A tryptophan on one of the target's helices offers a binder its broad, flat ring, with a histidine and a phenylalanine elsewhere in the same largely helical site. The target is a nucleotidyltransferase from Nitrospina, or possibly one domain of it.

Target sequence: MEELPPLNVLLTHLEWNLKRMAEMESQARTEYFRNAALQRYGFTFDSAVRCIRARARENHESCESPEECLRLANERGWLPQDADWSELLESYRKMKPDALAQHGDVIFDKLKEYHTVFATLYTRLAQQG

Starting binder, a 63-residue minibinder: SVREEALRYAVEANIDFLREFYGLDDEFDADDAEEISENIMYNLSNLSPEEAKIVVEYLKEHL

Folding the sequences together gives this model.
């Protein structure tokens, strides 16, 4: 079982990741900035899953894999209604340089949508205290 | 503080992601370590001079 810091620490980190991810939306469409934005998505995805895992443990539930955690978050109403959480996971699994050479443009064009999902998660977890 | 703990955690978590992203097993070489440090420093919230010193020291421990 992964040892995690308190949820408020994890939420602080998620908030920073969300801000940096959003800042990349206004950057020039170059390979350099595209890759930087995709790495921010990776940071955001990791921190979001850890927030879910920590909140689940507070509720005496568990999720170990990213898939389990995203499914749990969706079932608990922490994600926007009708969020395509499996797409978030599929895109995260492509966070490798060779996969991004083939898929990076498509994923980059969806980052605004992904940001909205994780920003909603942040808000809902932060409000529950 | 929560902020200081979050800074330390963020450094470790972001290093772990980048290590996997690039397929690195162990140590970064000096050029990679400098580039990764700049990447991580950018990703953190507005650091005071004191906080930047803490983060730089922590990066040295993990890179």
């Amino acid at each position: 079982m992964e040892e995690l810091p308190p949820l408020n620490v994890l939420l602080t980190h998620l908030e920073w990741n969300l801000k940096r991810m959003a800042e990349m939306e206004s950057q020039a469409r170059t390979e350099y900035f595209r890759n930087a934005a995709l790495q921010r998505y990776g940071f955001t995805f990791d921190s979001a899953v850890r927030c879910i895992r920590a909140r689940a443990r507070e509720n005496h539930e568990s999720c170990e894999s990213p898939e389990e955690c995203l499914r749990l978050a969706n079932e608990r109403g922490w994600l926007p209604q009708d969020a395509d959480w499996s797409e978030l996971l599929e895109s995260y699994r492509k966070m490798k340089p060779d996969a991004l050479a083939q898929h990076g443009d498509v994923i980059f064009d969806k980052l605004k949508e992904y940001h909205t999902v994780f920003a909603t998660l942040y808000t809902r977890l932060a409000q529950q205290g | 503080s929560v902020r200081e703990e979050a800074l330390r955690y963020a450094v470790e978590a972001n290093i772990d992601f980048l290590r996997e992203f690039y397929g690195l097993d162990d140590e970064f070489d000096a050029d990679d370590a400098e580039e990764i440090s700049e990447n991580i420093m950018y990703n953190l919230s507005n650091l005071s001079p004191e906080e930047a010193k803490i983060v730089v020291e922590y990066l040295k421990e993990h890179l």

All structures and outcomes here were computed rather than measured, with each change judged by how a structure-predicting model rated the interface. Every step swapped binder residues in the reference, the best design up to then.

## Step 1: Positions 3 and 18

Arg3 to Lys came with Leu18 to Val. Arg3 had grazed target Trp16, and Leu18 had rested on target Phe43. The variant ranked far worse, and the model could not place it reliably. The shorter valine may have fallen short of Phe43.

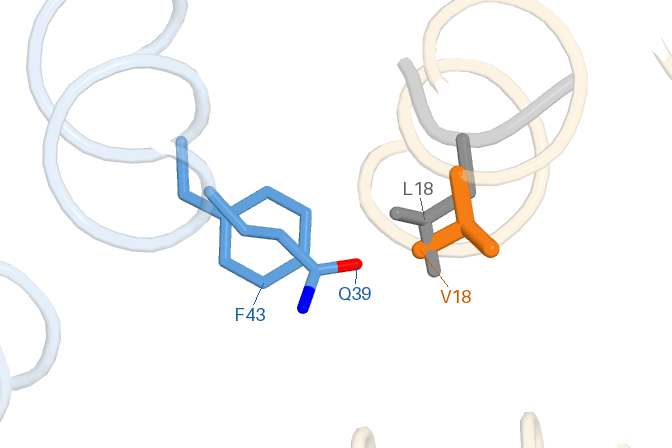
Leu18 to Val near target Gln39 and Phe43, with the old side chain gray, the new one orange and target residues blue. Only one of the repeated predictions is pictured each time, with dashes for its possible hydrogen bonds; the text goes by what most predictions agree on, which may be fewer bonds.

## Step 2: Positions 5, 14 and 17

The swaps were Glu5 to Ala, Asn14 to Met and Phe17 to Trp. On the target, Glu5 had touched Val9, Asn14 had met Phe43 and hydrogen-bonded to His13, and Phe17 had lain against Gly42, Phe43, Tyr92 and Met95.

Predicted affinity was higher, and this became the reference. Ala5 and Met14 kept the packing, though the His13 bond went. Trp17 also reached target Gln39 and Asp46, and hydrogen-bonded to Tyr92 and the Gly42 backbone. Its larger ring, with an NH donor, plausibly fitted better, but all three swaps shared the credit.

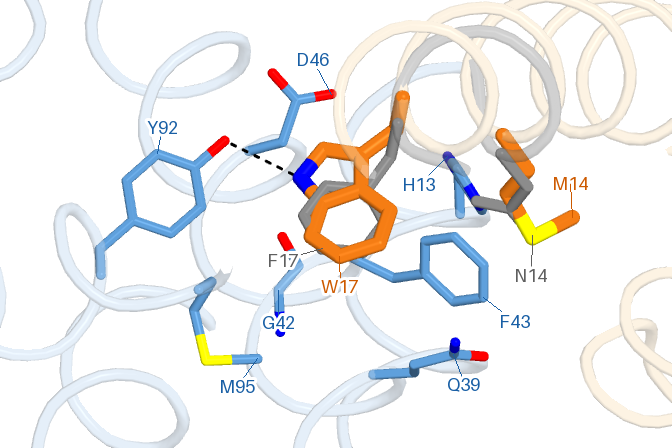
Phe17 to Trp and Asn14 to Met, with target His13, Gly42, Phe43 and Tyr92.

## Step 3: Positions 13, 18 and 42

Ala13 to Pro, Leu18 to Ser and Tyr42 to Trp came together. Ala13 had brushed target His13 and Arg50, Leu18 had covered target Phe43, and Tyr42 had engaged target Arg20, Glu23, Met24 and Arg40. The set was predicted to impair binding severely, and no dependable pose emerged. Proline may have distorted the first helix, and serine offered little nonpolar surface.

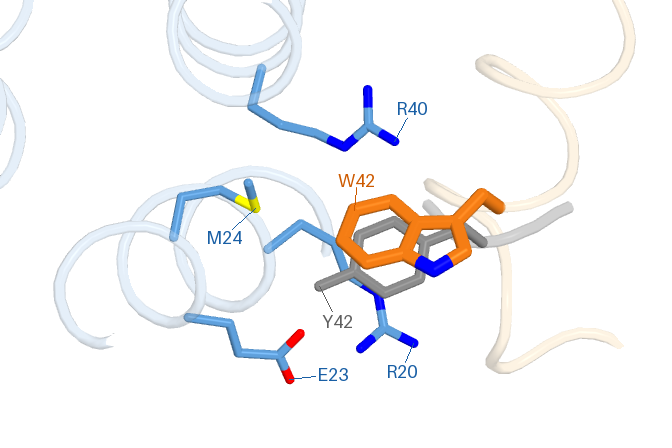
Tyr42 to Trp beside target Arg20, Glu23, Met24 and Arg40.

## Step 4: Positions 2 and 45

Val2 to Gln altered a contact with target Asn8 and Val9, and Ser45 to Leu one with target Trp16. Predicted affinity was much lower. Gln2 hydrogen-bonded to target Asn8 and Thr12 but left Val9, while Leu45 moved to target Arg20. The new polar bonds perhaps could not repay the lost packing.

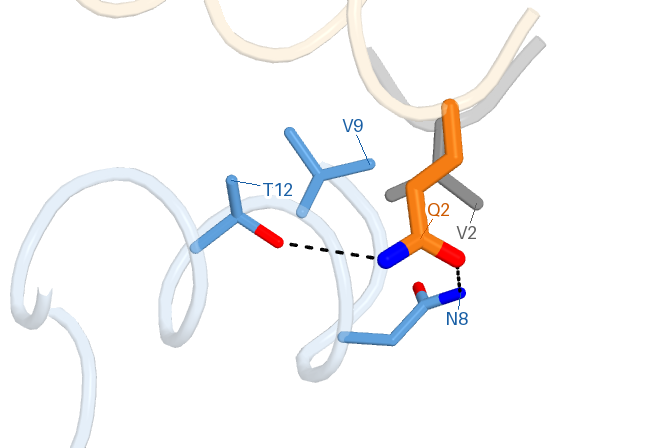
Val2 to Gln with target Asn8, Val9 and Thr12.

## Step 5: Positions 12, 22 and 35

This step made Glu12 to Lys, Tyr22 to Arg and Glu35 to Lys. Only Tyr22 had held a lasting contact, a hydrogen bond to target Gln39. The design ranked worse. Arg22 lost that bond, and binder Trp17 and Phe21 also gave up contacts. The added positive charge may have suited this arginine-rich site poorly.

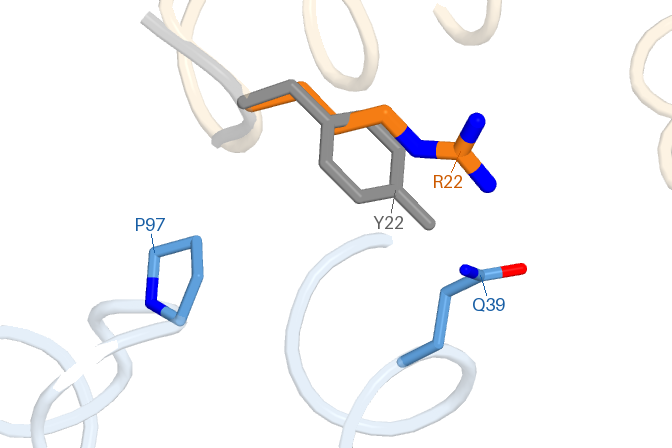
Tyr22 to Arg near target Gln39 and Pro97.

## Step 6: Positions 7 and 10

Leu7 to Lys was paired with Ala10 to Pro, at residues that had sat against target Trp16 and His13, respectively. The result ranked far worse, with no trustworthy pose. Proline lacks the backbone NH a helix needs, and lysine put a charge at a nonpolar contact, so either could have been responsible.

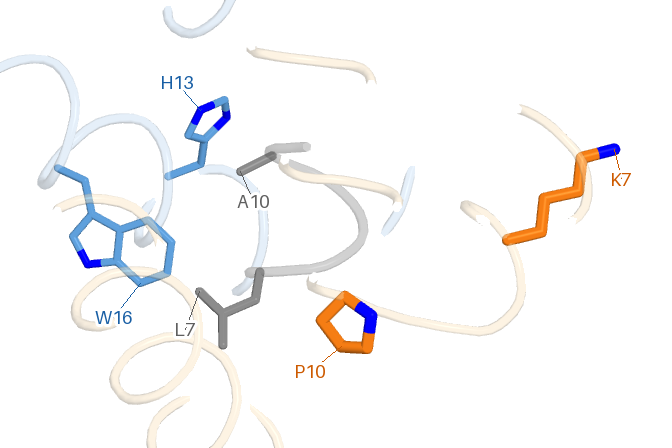
Ala10 to Pro and Leu7 to Lys, laid onto the earlier pose, with target His13 and Trp16.

## Step 7: Positions 6 and 10

Ala6, against target Thr12 and Trp16, went to Arg, and Ala10, against target His13, went to Gln. Predicted affinity fell sharply, and the binder's placement became uncertain. Alanines let helices approach closely, and the long replacements probably found too little room.

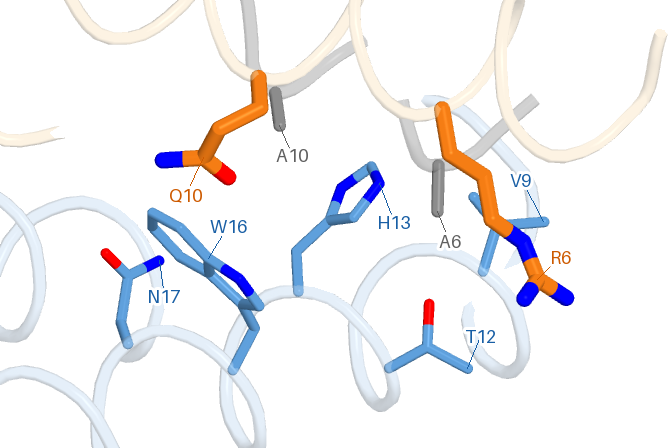
Ala6 to Arg and Ala10 to Gln facing target Thr12, His13 and Trp16.

## Step 8: Positions 9, 42 and 43

The swaps were Tyr9 to Leu, Tyr42 to Arg and Asn43 to Gln. On the target, Tyr9 had touched Pro5 and Leu10 and hydrogen-bonded to Arg50. Tyr42 had lain by Arg20, and Asn43 had bonded to Asn17 and Arg40.

Together they were predicted to impair binding. Leu9 traded target Arg50 for His13, Arg42 made only glancing contact, and Gln43 lost target Asn17. Binder Ala6 and Leu7 also left target Trp16, which may have mattered more.

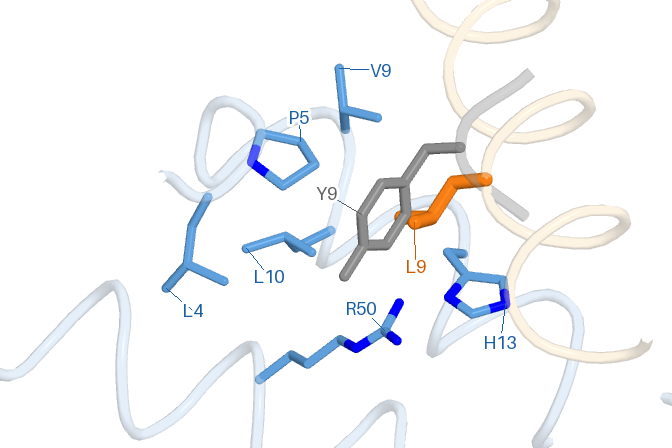
Tyr9 to Leu among target Pro5, Leu10, His13 and Arg50.

## Step 9: Positions 5, 14 and 17

Next came Ala5 to Glu, Met14 to Gln and Trp17 to Phe. Ala5 had touched target Val9, Met14 target Phe43, and Trp17 the patch around target Gly42 and Tyr92. The variant ranked far worse. Glu5 and Gln14 kept their partners, but Phe17 lost the tryptophan's hydrogen bonds and reach. That loss, and a polar residue against Phe43, were both plausible causes.

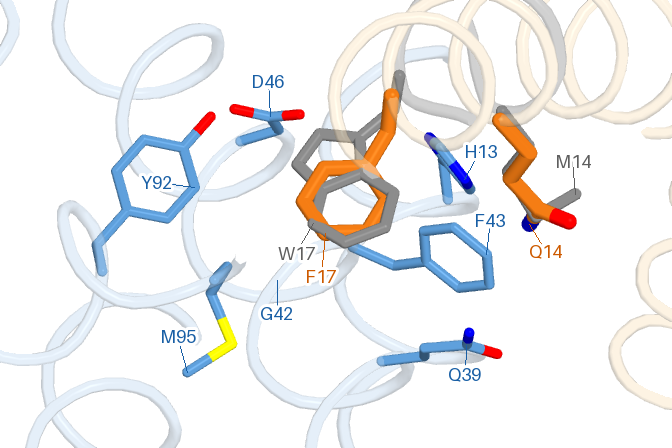
Trp17 to Phe and Met14 to Gln, with target Gly42, Phe43, Asp46 and Tyr92.

## Step 10: Positions 42, 44 and 45

Tyr42 to His, Leu44 to Pro and Ser45 to Arg changed the second helix's end and the following loop. Tyr42 and Leu44 had made backbone hydrogen bonds to target Arg20, and Leu44 and Ser45 had touched target Trp16.

Predicted affinity was far lower. The binder shifted, bringing His42 to target Tyr32 and Pro44 to target Phe33. Losing the loop's hold on Trp16 and Arg20 was a likely cause.

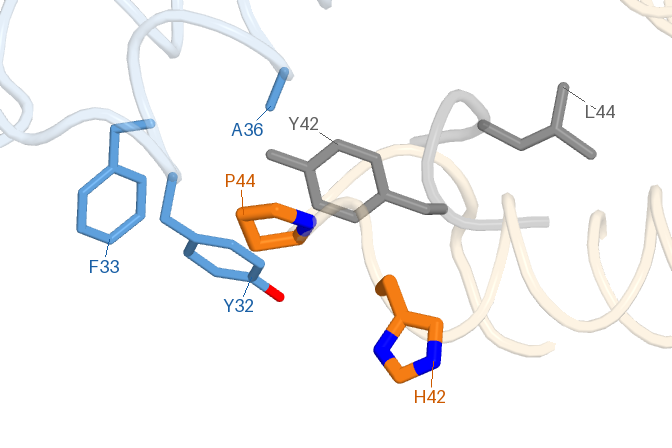
Tyr42 to His and Leu44 to Pro, with the old binder laid onto the new pose, near target Tyr32, Phe33 and Ala36.

## Step 11: Positions 13, 42 and 45

Ala13 to Arg joined Tyr42 to Ala and Ser45 to Pro. Ala13 had skimmed target His13 and Arg50, Tyr42 had spanned target Arg20, Glu23, Met24 and Arg40, and Ser45 had met target Trp16.

The combination was predicted to improve binding and became the reference. Arg13 packed against target His13 and Arg50 despite the latter's like charge. Ala42 shed most of the tyrosine's contacts, which were apparently dispensable. Pro45 stayed on Trp16 and may have stiffened the loop.

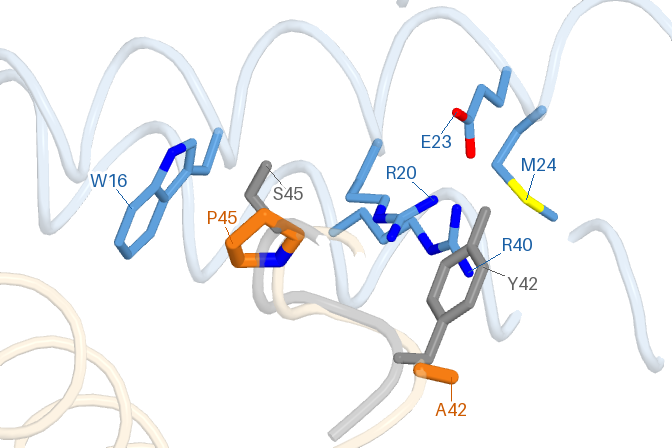
Tyr42 to Ala and Ser45 to Pro, with target Trp16, Arg20, Glu23, Met24 and Arg40.

## Step 12: Positions 9 and 39

Tyr9 to His came with Asn39 to Ile. Tyr9 had by then rested on target Pro5, Leu10 and His13, while Asn39 had hydrogen-bonded to target Gln39. The pair ranked better and was carried forward. His9 kept the same partners, and Ile39 packed against target Gln39 and Phe43. Extra nonpolar cover for Phe43 seemed the likelier benefit.

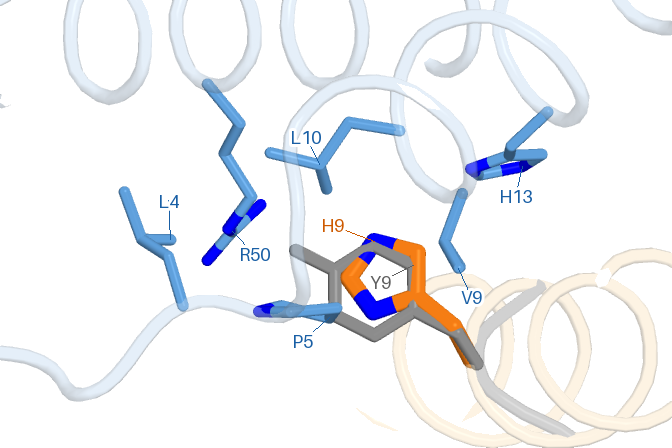
Tyr9 to His among target Pro5, Leu10, His13 and Arg50.

## Step 13: Positions 9, 28 and 56

His9 to Tyr was combined with Phe28 to Pro and Val56 to Glu. Only His9 had consistently touched the target, at Pro5, Leu10 and His13. Predicted affinity was essentially unchanged, so the reference stayed. Tyr9 exchanged His13 for a hydrogen bond to target Arg50, suggesting that either ring could serve.

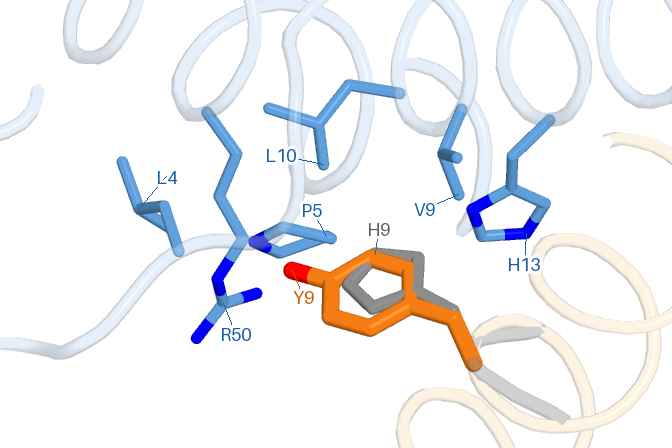
His9 to Tyr with target Pro5, Leu10, His13 and Arg50.

## Step 14: Positions 9, 22 and 32

His9 to Tyr returned, alongside Tyr22 to Arg and Asp32 to Gln. His9 had the same partners, Tyr22 had only brushed target Gln39 and Pro97, and Asp32 had no regular contact. The variant ranked about level and was not kept. Tyr9 held target Pro5 and Leu10, and Arg22 made no lasting contact. A new salt bridge from binder Arg13 to target Asp46 may have offset small losses elsewhere.

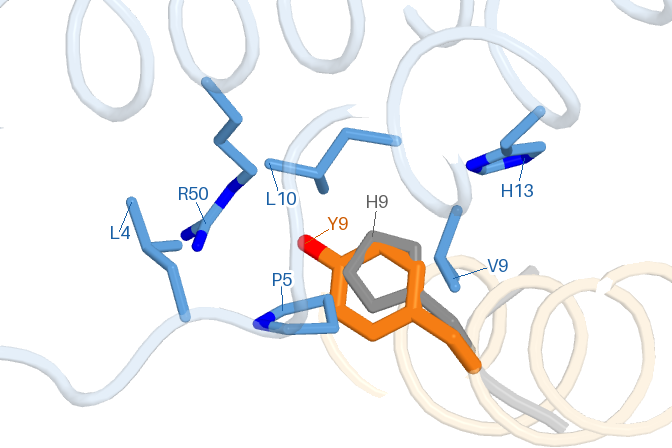
His9 to Tyr beside target Pro5, Leu10 and His13.

## Step 15: Positions 2, 6 and 10

The swaps were Val2 to Ala, Ala6 to Lys and Ala10 to Gly. On the target, Val2 had touched Asn8 and Val9, Ala6 Thr12 and Trp16, and Ala10 His13 and Trp16. Predicted affinity was lower. Ala2 lost contact, and Lys6 and Gly10 left Trp16, though each made a backbone hydrogen bond to target His13. The close fit between helices had probably loosened.

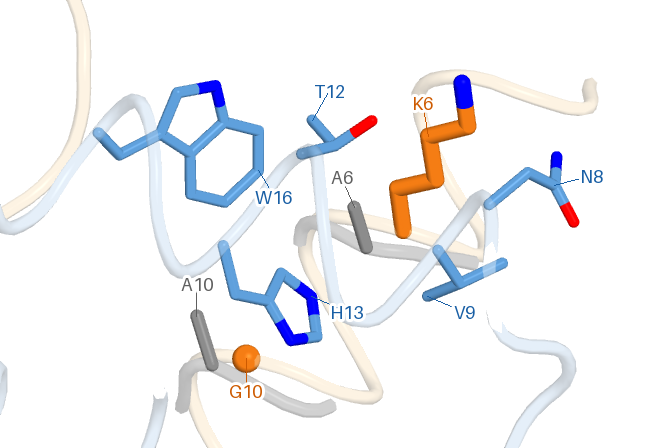
Ala6 to Lys and Ala10 to Gly opposite target Val9, Thr12, His13 and Trp16.

## Step 16: Positions 31, 40 and 61

Asp31 to Glu, Ile40 to Val and Glu61 to Lys changed residues with no persistent target contact. The ranking hardly moved, and the reference stood. The replacements also stayed clear of the interface, which probably explained the tie.

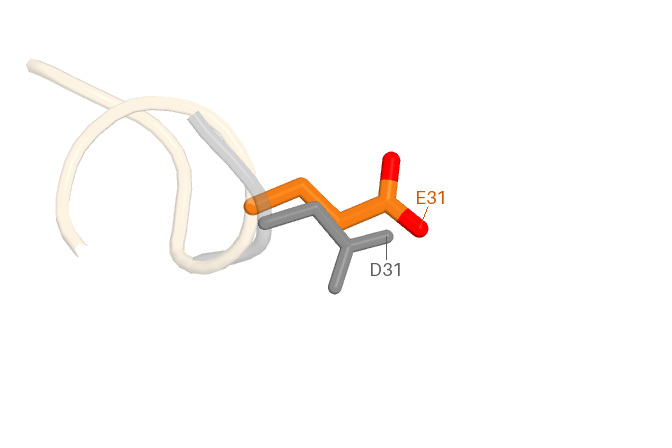
Asp31 to Glu, with no target residue near enough to draw.

## What the predictions favored

The best design, from step 12, carried the swaps of steps 2, 11 and 12. It ranked far better than the start, with a confidently predicted interface.

Final sequence: SVREAALRHAVERMIDWLREFYGLDDEFDADDAEEISEIIMANLPNLSPEEAKIVVEYLKEHL

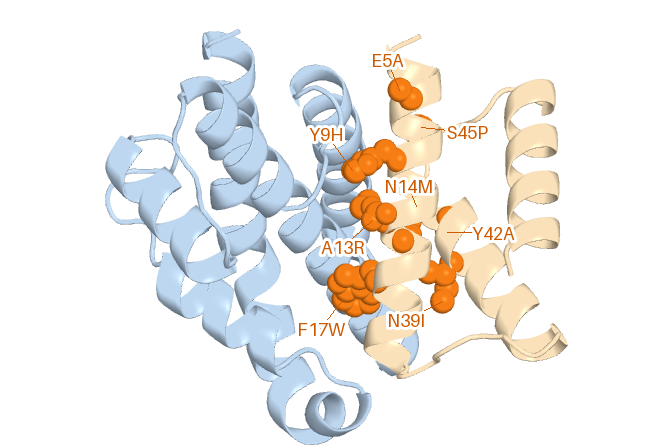
The final complex, with the target pale blue, the binder pale orange and changed side chains as orange spheres.

Because swaps came in groups, each preference was an inference. The predictions favored a first helix lying close against target Val9, His13 and Trp16, with valine at binder position 2, alanines at 6 and 10, and leucine at 7. Position 9 accepted histidine or tyrosine, and 13 accommodated arginine.

Around target Phe43, they favored nonpolar cover from binder Met14, Leu18 and Ile39, plus Trp17, which also hydrogen-bonded to target Tyr92. Binder Phe21, never varied, lay on target Met95, Lys96 and Pro97. Binder Asn43 bonded to target Arg40, the backbone at Ala42 and Leu44 held target Arg20, and Pro45 met target Trp16.

The predictions argued against proline within the first helix, long side chains at binder positions 6 and 10, a smaller residue at 18, and swaps that pulled the loop away from target Trp16.